Swaps in a minibinder for the KH-like domain of GTPase Der

The target is the KH-like domain of GTPase Der from Parasynechococcus marenigrum.
Target sequence: RRVSTSVVNEVLKEALSWRSPPTTRGGRQGRLYYGTQVASRPPSFTLFVNDPKLFGDTYRRYVERQIREGLGFDGTPVKLYWRGKQ
Starting minibinder, the first parent: DRRRILARLFEAFAGTPGEAELERAARRLRQAARRLERYTESEEEPDEEEVEELTDQLAEAMDRFEDVLVAGGFSEDEIDDFIAVVPRLQ

Modelled complex:
Amino acid sequence: RRVSTSVVNEVLKEALSWRSPPTTRGGRQGRLYYGTQVASRPPSFTLFVNDPKLFGDTYRRYVERQIREGLGFDGTPVKLYWRGKQ
Amino acid sequence: DRRRILARLFEAFAGTPGEAELERAARRLRQAARRLERYTESEEEPDEEEVEELTDQLAEAMDRFEDVLVAGGFSEDEIDDFIAVVPRLQ
């Protein structure tokens, strides 16, 4: 099953509005630029961010849950690839 | 909103030597996002090597766009805001 990029980004925007990425001790905060589905078996998404290191395991699981629930992949493992600059 | 943010960016560069560079970098960023989007939306099972290449091209276009904005004197937070807006515009 494929989901359009506009729908993916709407779900991501909503997820980030409910819970922002944590700010590190240096005051830097993760920023998500863009996301899209890159595979179907299993449903896989690439998320373009400023720095993947700013997204800790807990926050990544939150986003994974929002993607799964918000895009209707309940009961299916989804894969997220966090891609930074460089 | 997003269009207002982009208009402010282009107004800041208007009449400077960097205006053409900004336009080219923004166009390339949007094109890279559209290429990845079109490929992955047109294929039930996209080829991993093609996806990786298109992903690399989008990341590289983001780097080029950032380089232009750094040269324009924008802060890191401003640059992050602009990078998030441009690929989503139609």
């Amino acid at each position: 099953r494929r989901v359009s990029t506009s729908v993916v980004n709407e779900v991501l925007k909503e997820a980030l509005s409910w819970r922002s990425p944590p700010t590190t001790r240096g005051g830097r905060q993760g920023r998500l630029y863009y996301g899209t589905q890159v595979a179907s078996r299993p449903p896989s998404f690439t998320l373009f961010v400023n720095d993947p290191k700013l997204f800790g395991d807990t926050y990544r699981r939150y986003v994974e849950r929002q993607i799964r629930e918000g895009l209707g992949f309940d009961g299916t493992p989804v894969k997220l690839y966090w891609r930074g600059k460089q | 909103d997003r269009r207002r943010i982009l208009a402010r960016l282009f107004e800041a560069f208007a009449g400077t030597p960097g205006e053409a560079e900004l336009e080219r970098a923004a166009r390339r960023l949007r094109q890279a996002a559209r290429r990845l989007e079109r490929y992955t939306e047109s294929e039930e099972e996209p080829d991993e090597e093609e996806v990786e290449e298109l992903t690399d091209q989008l990341a590289e276009a983001m780097d080029r766009f950032e380089d232009v904005l750094v040269a324009g004197g924008f802060s890191e937070d401003e640059i992050d805001d602009f990078i998030a807006v441009v690929p989503r515009l139609q």
Every structure and every change in binding described here is a model's prediction; none of it has been observed in an experiment.

The first mutant carries two swaps in helix 2 of the binder, E37P and T40I. One puts a proline inside a helix, and the other trades a small polar side chain for a larger greasy one. How does the pair compare with the parent?

Result: The pair is strongly disfavored by the calculation, and the parent stays. In the parent, Glu37 lies against the target's Thr5, while Thr40 touches Val38 and hydrogen-bonds through its backbone to Arg2 and through its side chain to the backbone of Gln37. The mutant's interface is not modelled reliably enough to compare contacts. Proline tends to break helices, which may contribute, but the two swaps are not separated.

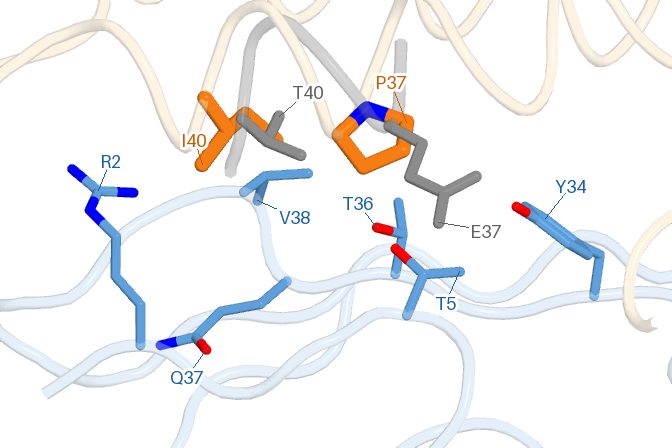
Close-up of E37P and T40I near the target's Arg2, Thr5, Tyr34, Thr36, Gln37 and Val38, with the old side chains gray, the new ones orange and the target blue. Here and below, any dashes link polar atoms that lie close in one sampled model; the text counts only contacts that most of the models share.

Two positions in helix 3 change together: T55V and M62V. Valine is about the size of threonine but lacks its hydroxyl, and it is much shorter than methionine. Does the binder gain from two valines?

Result: Predicted affinity falls sharply, so the parent is kept. Thr55 normally rests on the target's Phe48 and Arg83, and Met62 on Tyr33 and Phe48. The new valines have no dependable modelled position, so the contacts cannot say which swap does the harm. The loss of methionine's reach is one possible reason.

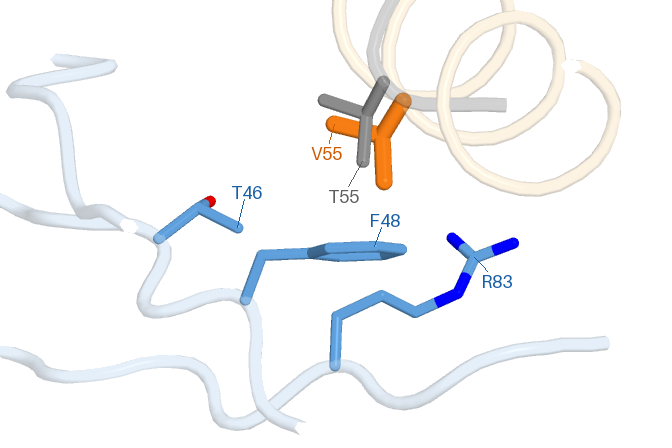
Close-up of T55V, one of the two swaps, near the target's Thr46, Phe48 and Arg83.

At the start of helix 3, V51A trims a branched side chain down to a single methyl group. Can the interface spare that much bulk?

Result: This mutant scores far below the parent, which remains in place. Val51 sits against the target's Val38, and Ala51 still touches it, but with less surface to offer. Nearby, the binder's Thr40 loses its contact with Val38 and Thr55 loses its contact with Arg83, although a few new hydrogen bonds form. The likely reason is a thinner greasy contact around Val38.

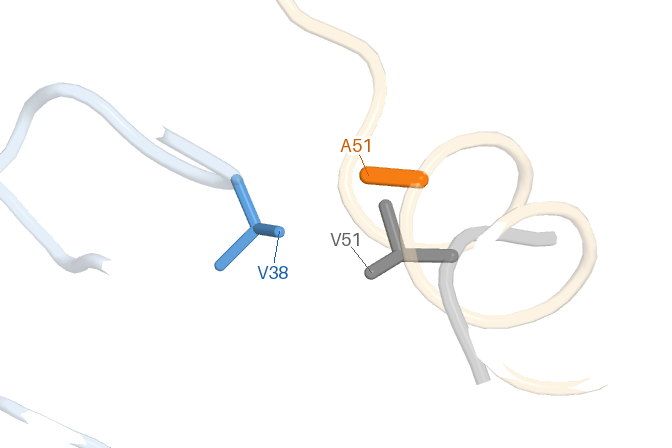
Close-up of V51A beside the target's Val38.

E66F, also in helix 3, replaces a negatively charged side chain with a large aromatic one. What does the exchange do?

Result: Predicted binding is reduced, and the parent is unchanged. Glu66 touches the target's Lys85 and forms a salt bridge with it. Phe66 still lies against Lys85 but has no charge to pair with the lysine, and the binder's Met62 loses its contact with Tyr33. Either the lost charge or the added bulk could explain the drop.

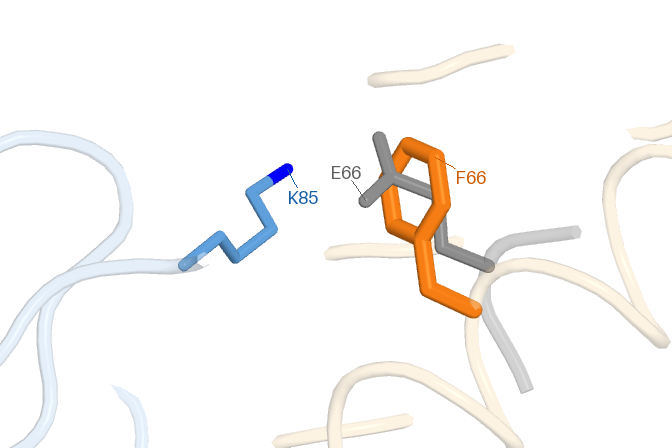
Close-up of E66F beside the target's Lys85.

Two acids in helix 3 are now cut back to alanine together: D63A and E66A. Is the binder better with them or without them?

Result: The mutant without them is favored by the calculation, and it becomes the new parent. Asp63 and Glu66 both lie against the target's Lys85, and Glu66 also holds a salt bridge to it. Afterwards Ala66 still touches Lys85, Ala63 only grazes it, and the binder's Met62 now reaches it. Small neutral side chains may let the helix sit more comfortably against the lysine's long carbon chain, so that the salt bridge is not missed. The pair shares the credit.

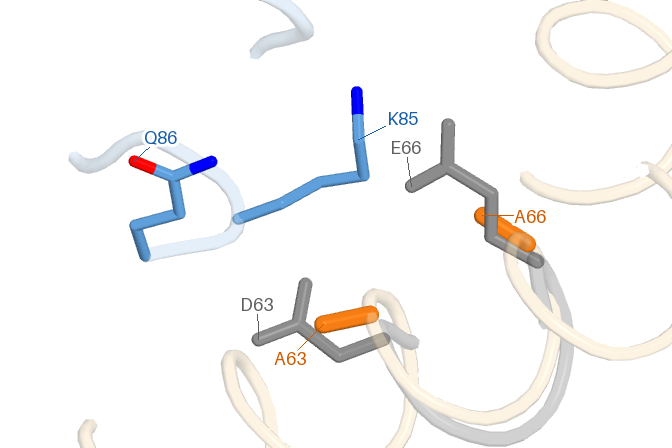
Close-up of D63A and E66A near the target's Lys85 and Gln86.

E44D shortens an acid in the loop between helices 2 and 3 by one carbon and keeps its charge. Does the length matter here?

Result: Predicted binding is essentially unchanged, so the swap is not carried forward. Glu44 forms a salt bridge with the target's Arg41, and so does Asp44. Charge seems to be what counts at this spot, and either acid supplies it.

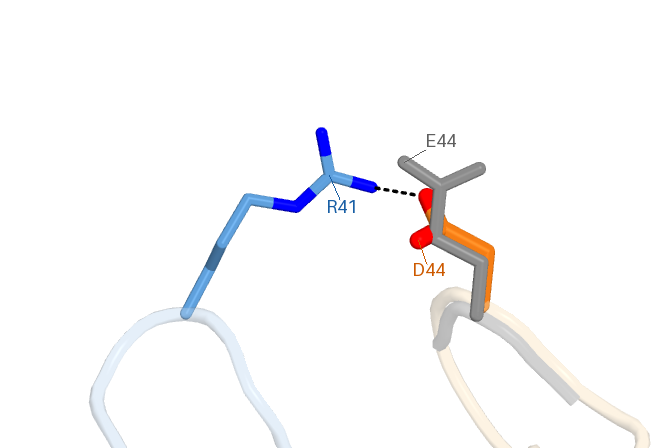
Close-up of E44D beside the target's Arg41.

The next mutant joins A59S in helix 3, which adds a hydroxyl, to I83V in helix 4, which removes one carbon. What do these two small changes do together?

Result: They are predicted to boost binding, and the mutant becomes the parent. Ala59 had only a contact with the target's Arg83. Ser59 hydrogen-bonds through its side chain to the backbone of Gly84, pairs backbone to backbone with Gln86 and rests on Gln86, which Ala63 now touches too. Val83 keeps the contact with Tyr33 that Ile83 had. The new polar contacts at Ser59 are the plainest difference, but the swaps were not tried apart.

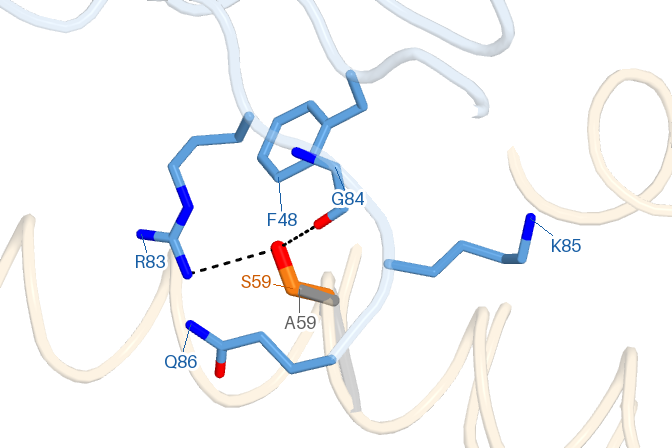
Close-up of A59S near the target's Phe48, Arg83, Gly84, Lys85 and Gln86.

In helix 2, L36Y brings in a bulky aromatic ring with a hydroxyl, and E41K reverses a charge. How does this mutant score?

Result: It scores far below the parent, which stays. Leu36 lies on the target's Thr36 and Phe48; Tyr36 keeps both and adds Val38. Glu41 only brushes Arg2 in this parent, and Lys41 finds no lasting partner. A positive charge near Arg2 is unlikely to help, but the contacts do not show how much of the large loss belongs to each swap.

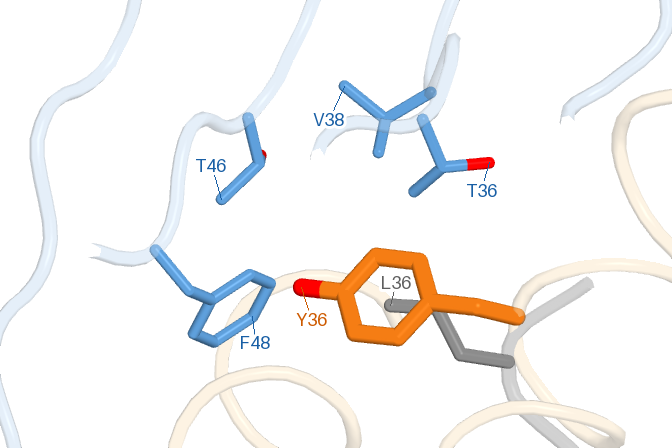
Close-up of L36Y near the target's Thr36, Val38, Thr46 and Phe48.

E41L exchanges the acid in helix 2 for a greasy side chain, while V83N puts a polar amide into helix 4. Are these exchanges tolerated?

Result: They are strongly disfavored by the calculation, and the parent holds. Leu41 rests on the target's Arg2, where Glu41 made only a light touch, and Asn83 still lies against Tyr33. Elsewhere, Ser59 loses its backbone pairing with Gln86, and both Met62 and Ala63 let go of Lys85. A polar amide is a poorer match than valine for an aromatic ring, which may be part of the reason.

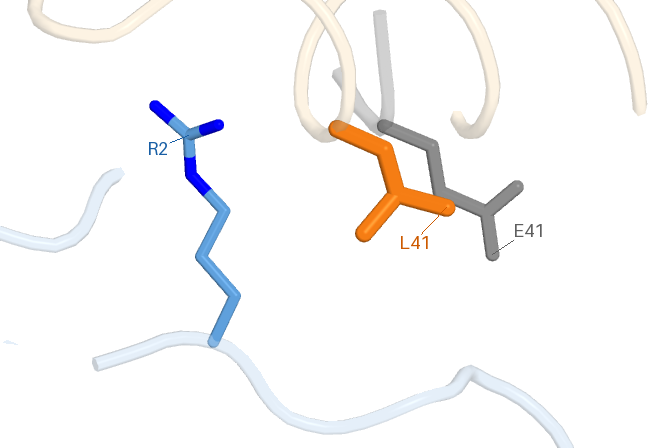
Close-up of E41L beside the target's Arg2.

Two aspartates are replaced at once: D56R in helix 3 turns a negative charge positive, and D80W in helix 4 brings in the largest side chain of all. What follows?

Result: Predicted affinity falls by a wide margin, and the parent is retained. Asp56 has a salt bridge with the target's Arg83, which Arg56 scarcely touches. Asp80 contacts Arg31 and Tyr33 and hydrogen-bonds to Tyr33; Trp80 keeps Tyr33, drops Arg31 and reaches Asn50 and Lys85. Ala33 and Leu36 also lose contacts with Tyr34 and Phe48. Like charges repel, so arginine facing Arg83 is a reasonable suspect, though the tryptophan may be equally at fault.

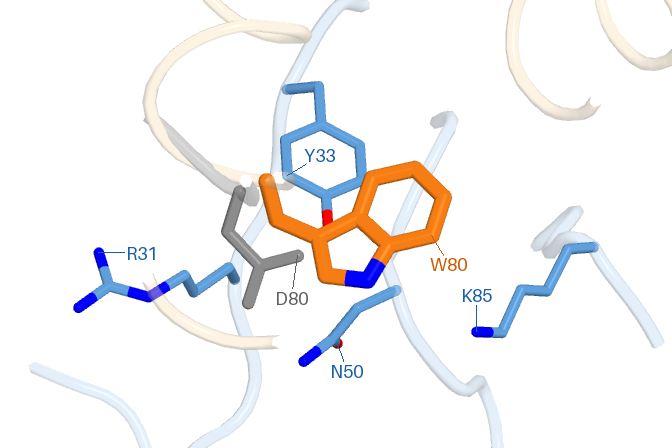
Close-up of D80W near the target's Arg31, Tyr33, Asn50 and Lys85.

A33I enlarges a small side chain in helix 2, and A66S adds a hydroxyl in helix 3. Do the extra atoms pay their way?

Result: Predicted binding is reduced, so neither swap is kept. Ile33 still lies on the target's Tyr34, as Ala33 does, and Ser66 trades a greasy contact with Lys85 for a hydrogen bond to it. Meanwhile Thr40 and Arg88 lose hydrogen bonds to the backbones of Gln37 and Tyr33, and Glu45 loses its salt bridge with Arg41. The added bulk at position 33 may disturb its surroundings, but this pair cannot prove it.

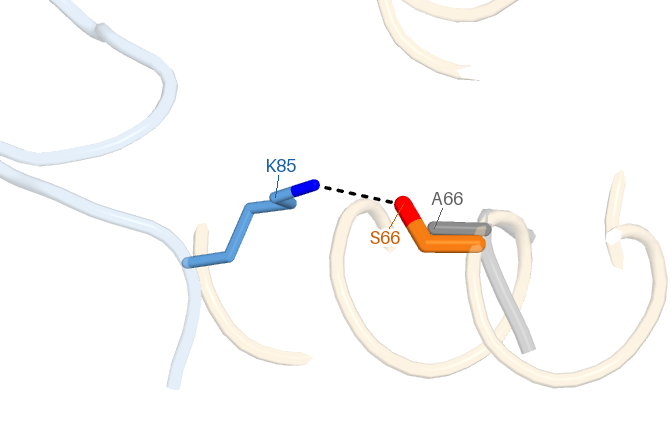
Close-up of A66S beside the target's Lys85.

Near the end of helix 4, R88H replaces a long, charged side chain with a shorter aromatic ring. Which one suits the target better?

Result: Histidine does, by this calculation: the mutant scores above the parent and takes its place. Arg88 hydrogen-bonds to the backbone of the target's Tyr33 and lies on Tyr34. His88 keeps both contacts and adds Asn9. An aromatic ring that can also hydrogen-bond plausibly suits a site with both a tyrosine ring and exposed backbone. This swap was made alone, so the gain is its own.

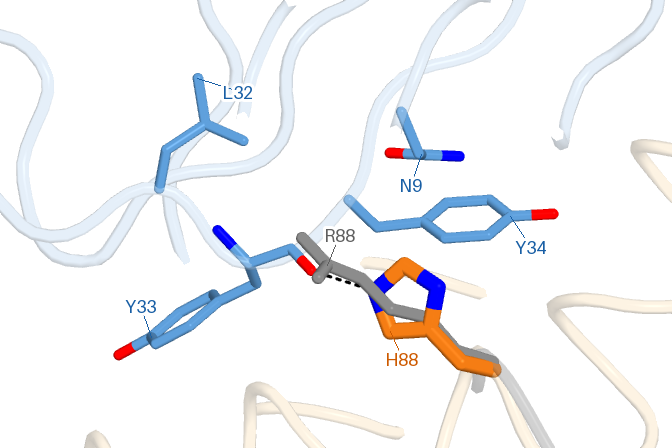
Close-up of R88H near the target's Asn9, Leu32, Tyr33 and Tyr34.

E37K reverses a charge in helix 2, and T55V returns in helix 3, this time with Met62 left alone. Where does the mutant land?

Result: It lands level with the parent, which is kept. Lys37 touches the target's Thr5 just as Glu37 does. Val55 holds Phe48 and Arg83 and adds Thr46, while Ser59 loses its contacts with Gln86. Gains and losses may simply cancel.

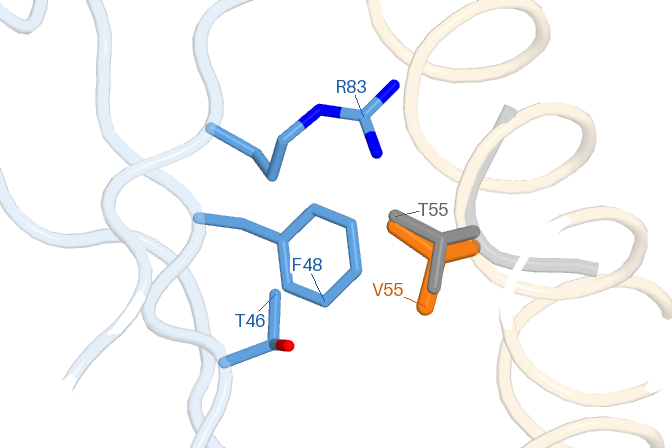
Close-up of T55V near the target's Thr46, Phe48 and Arg83.

Now E37K stands by itself. Does the sign of the charge at this position matter?

Result: Apparently not, since predicted binding is unchanged and the parent stays. Glu37 and Lys37 both rest on the target's Thr5. Threonine is uncharged, so neither sign has an obvious advantage.

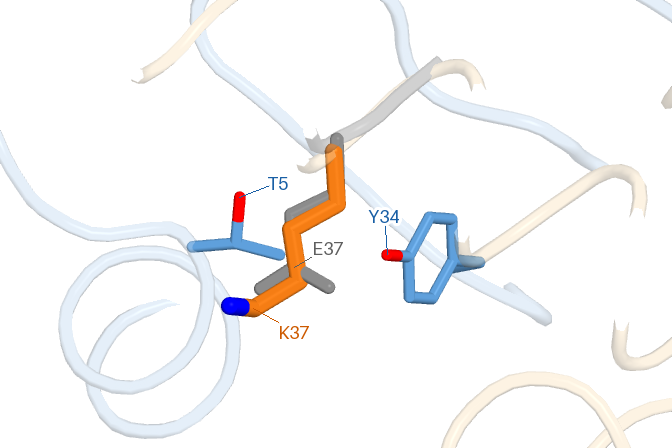
Close-up of E37K near the target's Thr5 and Tyr34.

T40N puts a larger polar side chain in helix 2, and H88I puts a greasy one in helix 4. How do they fare?

Result: The two are predicted to diminish binding greatly, and the parent survives. Asn40 keeps the backbone hydrogen bond to the target's Arg2, but its side chain turns from the backbone of Gln37 to that of Val3, and it gives up Val38. Ile88 loses everything His88 held: Asn9, Tyr34 and the hydrogen bond to Tyr33. Isoleucine cannot make that hydrogen bond, a likely part of the cost.

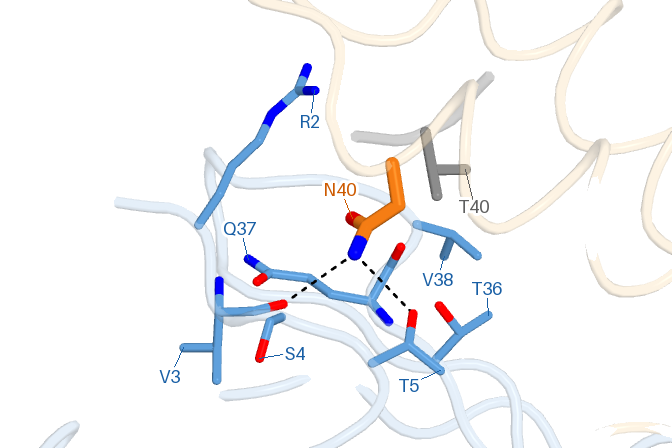
Close-up of T40N near the target's Arg2, Val3, Ser4, Thr5, Thr36, Gln37 and Val38.

E41D in helix 2 and E76D in helix 4 each shorten an acid and keep its charge. Does the calculation notice?

Result: Hardly; the mutant ranks about equal to the parent, which is kept. Asp41 preserves the hydrogen bonds to the target's Thr5 and adds a contact with Ser4, and Asp76 preserves the salt bridge with Arg28. Keeping the same charge probably accounts for the small effect.

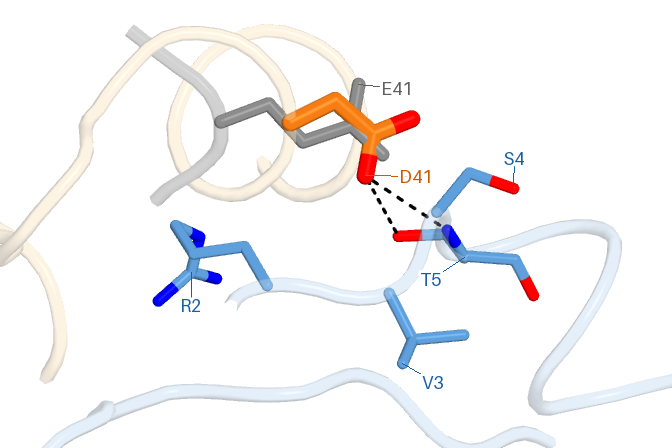
Close-up of E41D near the target's Arg2, Val3, Ser4 and Thr5.

A33V and T55V place valines in helices 2 and 3. Do two modest greasy swaps help?

Result: Predicted affinity neither rises nor falls appreciably, and the parent remains. Val33 stays on the target's Tyr34, and Val55 adds Thr46 to Phe48 and Arg83. Against that, Ser59 loses Gln86 and His88 loses Tyr34, which may offset the gain.

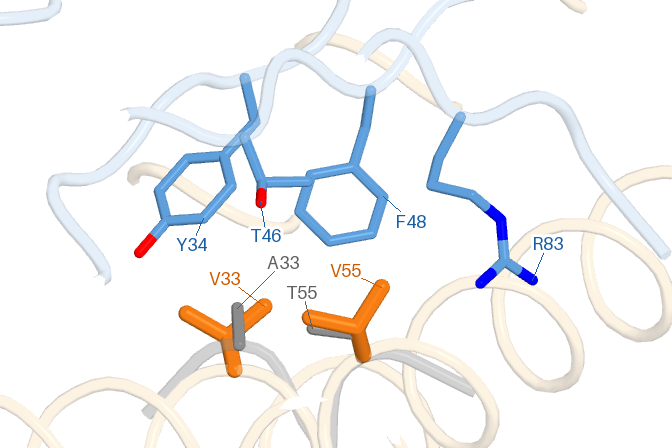
Close-up of A33V and T55V near the target's Tyr34, Thr46, Phe48 and Arg83.

The overall best is therefore the parent that gained R88H, which also carries D63A, E66A, A59S and I83V. Its predicted affinity is far above that of the starting design.
Final sequence: DRRRILARLFEAFAGTPGEAELERAARRLRQAARRLERYTESEEEPDEEEVEELTDQLSEAMARFADVLVAGGFSEDEIDDFVAVVPHLQ

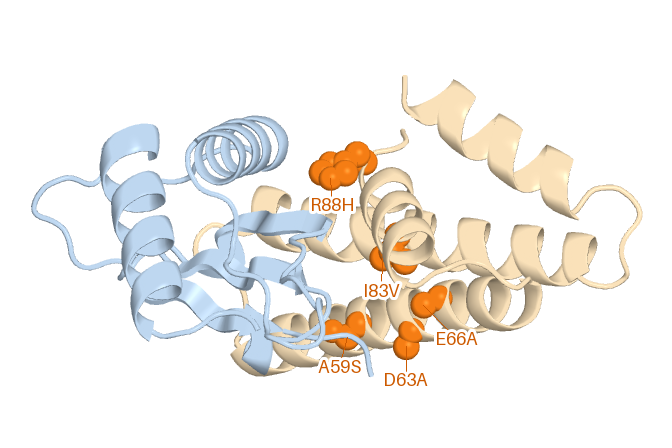
The whole final complex, with the target pale blue, the binder pale orange and the side chains that differ from the start shown as orange spheres.

What does this target want from a binder? The predictions favor a greasy core over Tyr33, Tyr34, Val38 and Phe48. Valine at position 51 clearly beats alanine, and leucine at 36 and methionine at 62 look worth keeping, though their replacements were tried only in pairs. Position 55 accepts threonine or valine. Position 83 suits valine, and asparagine there came with a large loss in a pair.

Around this core the target is rich in arginine, which calls for acids: Asp56 and Glu52 for Arg83, Glu76 for Arg28, Asp81 for Arg31, and Glu or Asp at 44. An acid at 41 also seems wise, since only aspartate was tolerated there. Lys85 is the exception: small alanines at 63 and 66 are favored over acids as a pair, and phenylalanine at 66 is not.

Hydrogen bonds to the target's backbone matter too. Thr40, Ser59 and His88 supply them, and histidine is the best residue tried at 88. The things to avoid are proline within helix 2, positive charge facing Arg83, and oversized side chains at tight positions, with the caution that several of these warnings rest on paired swaps.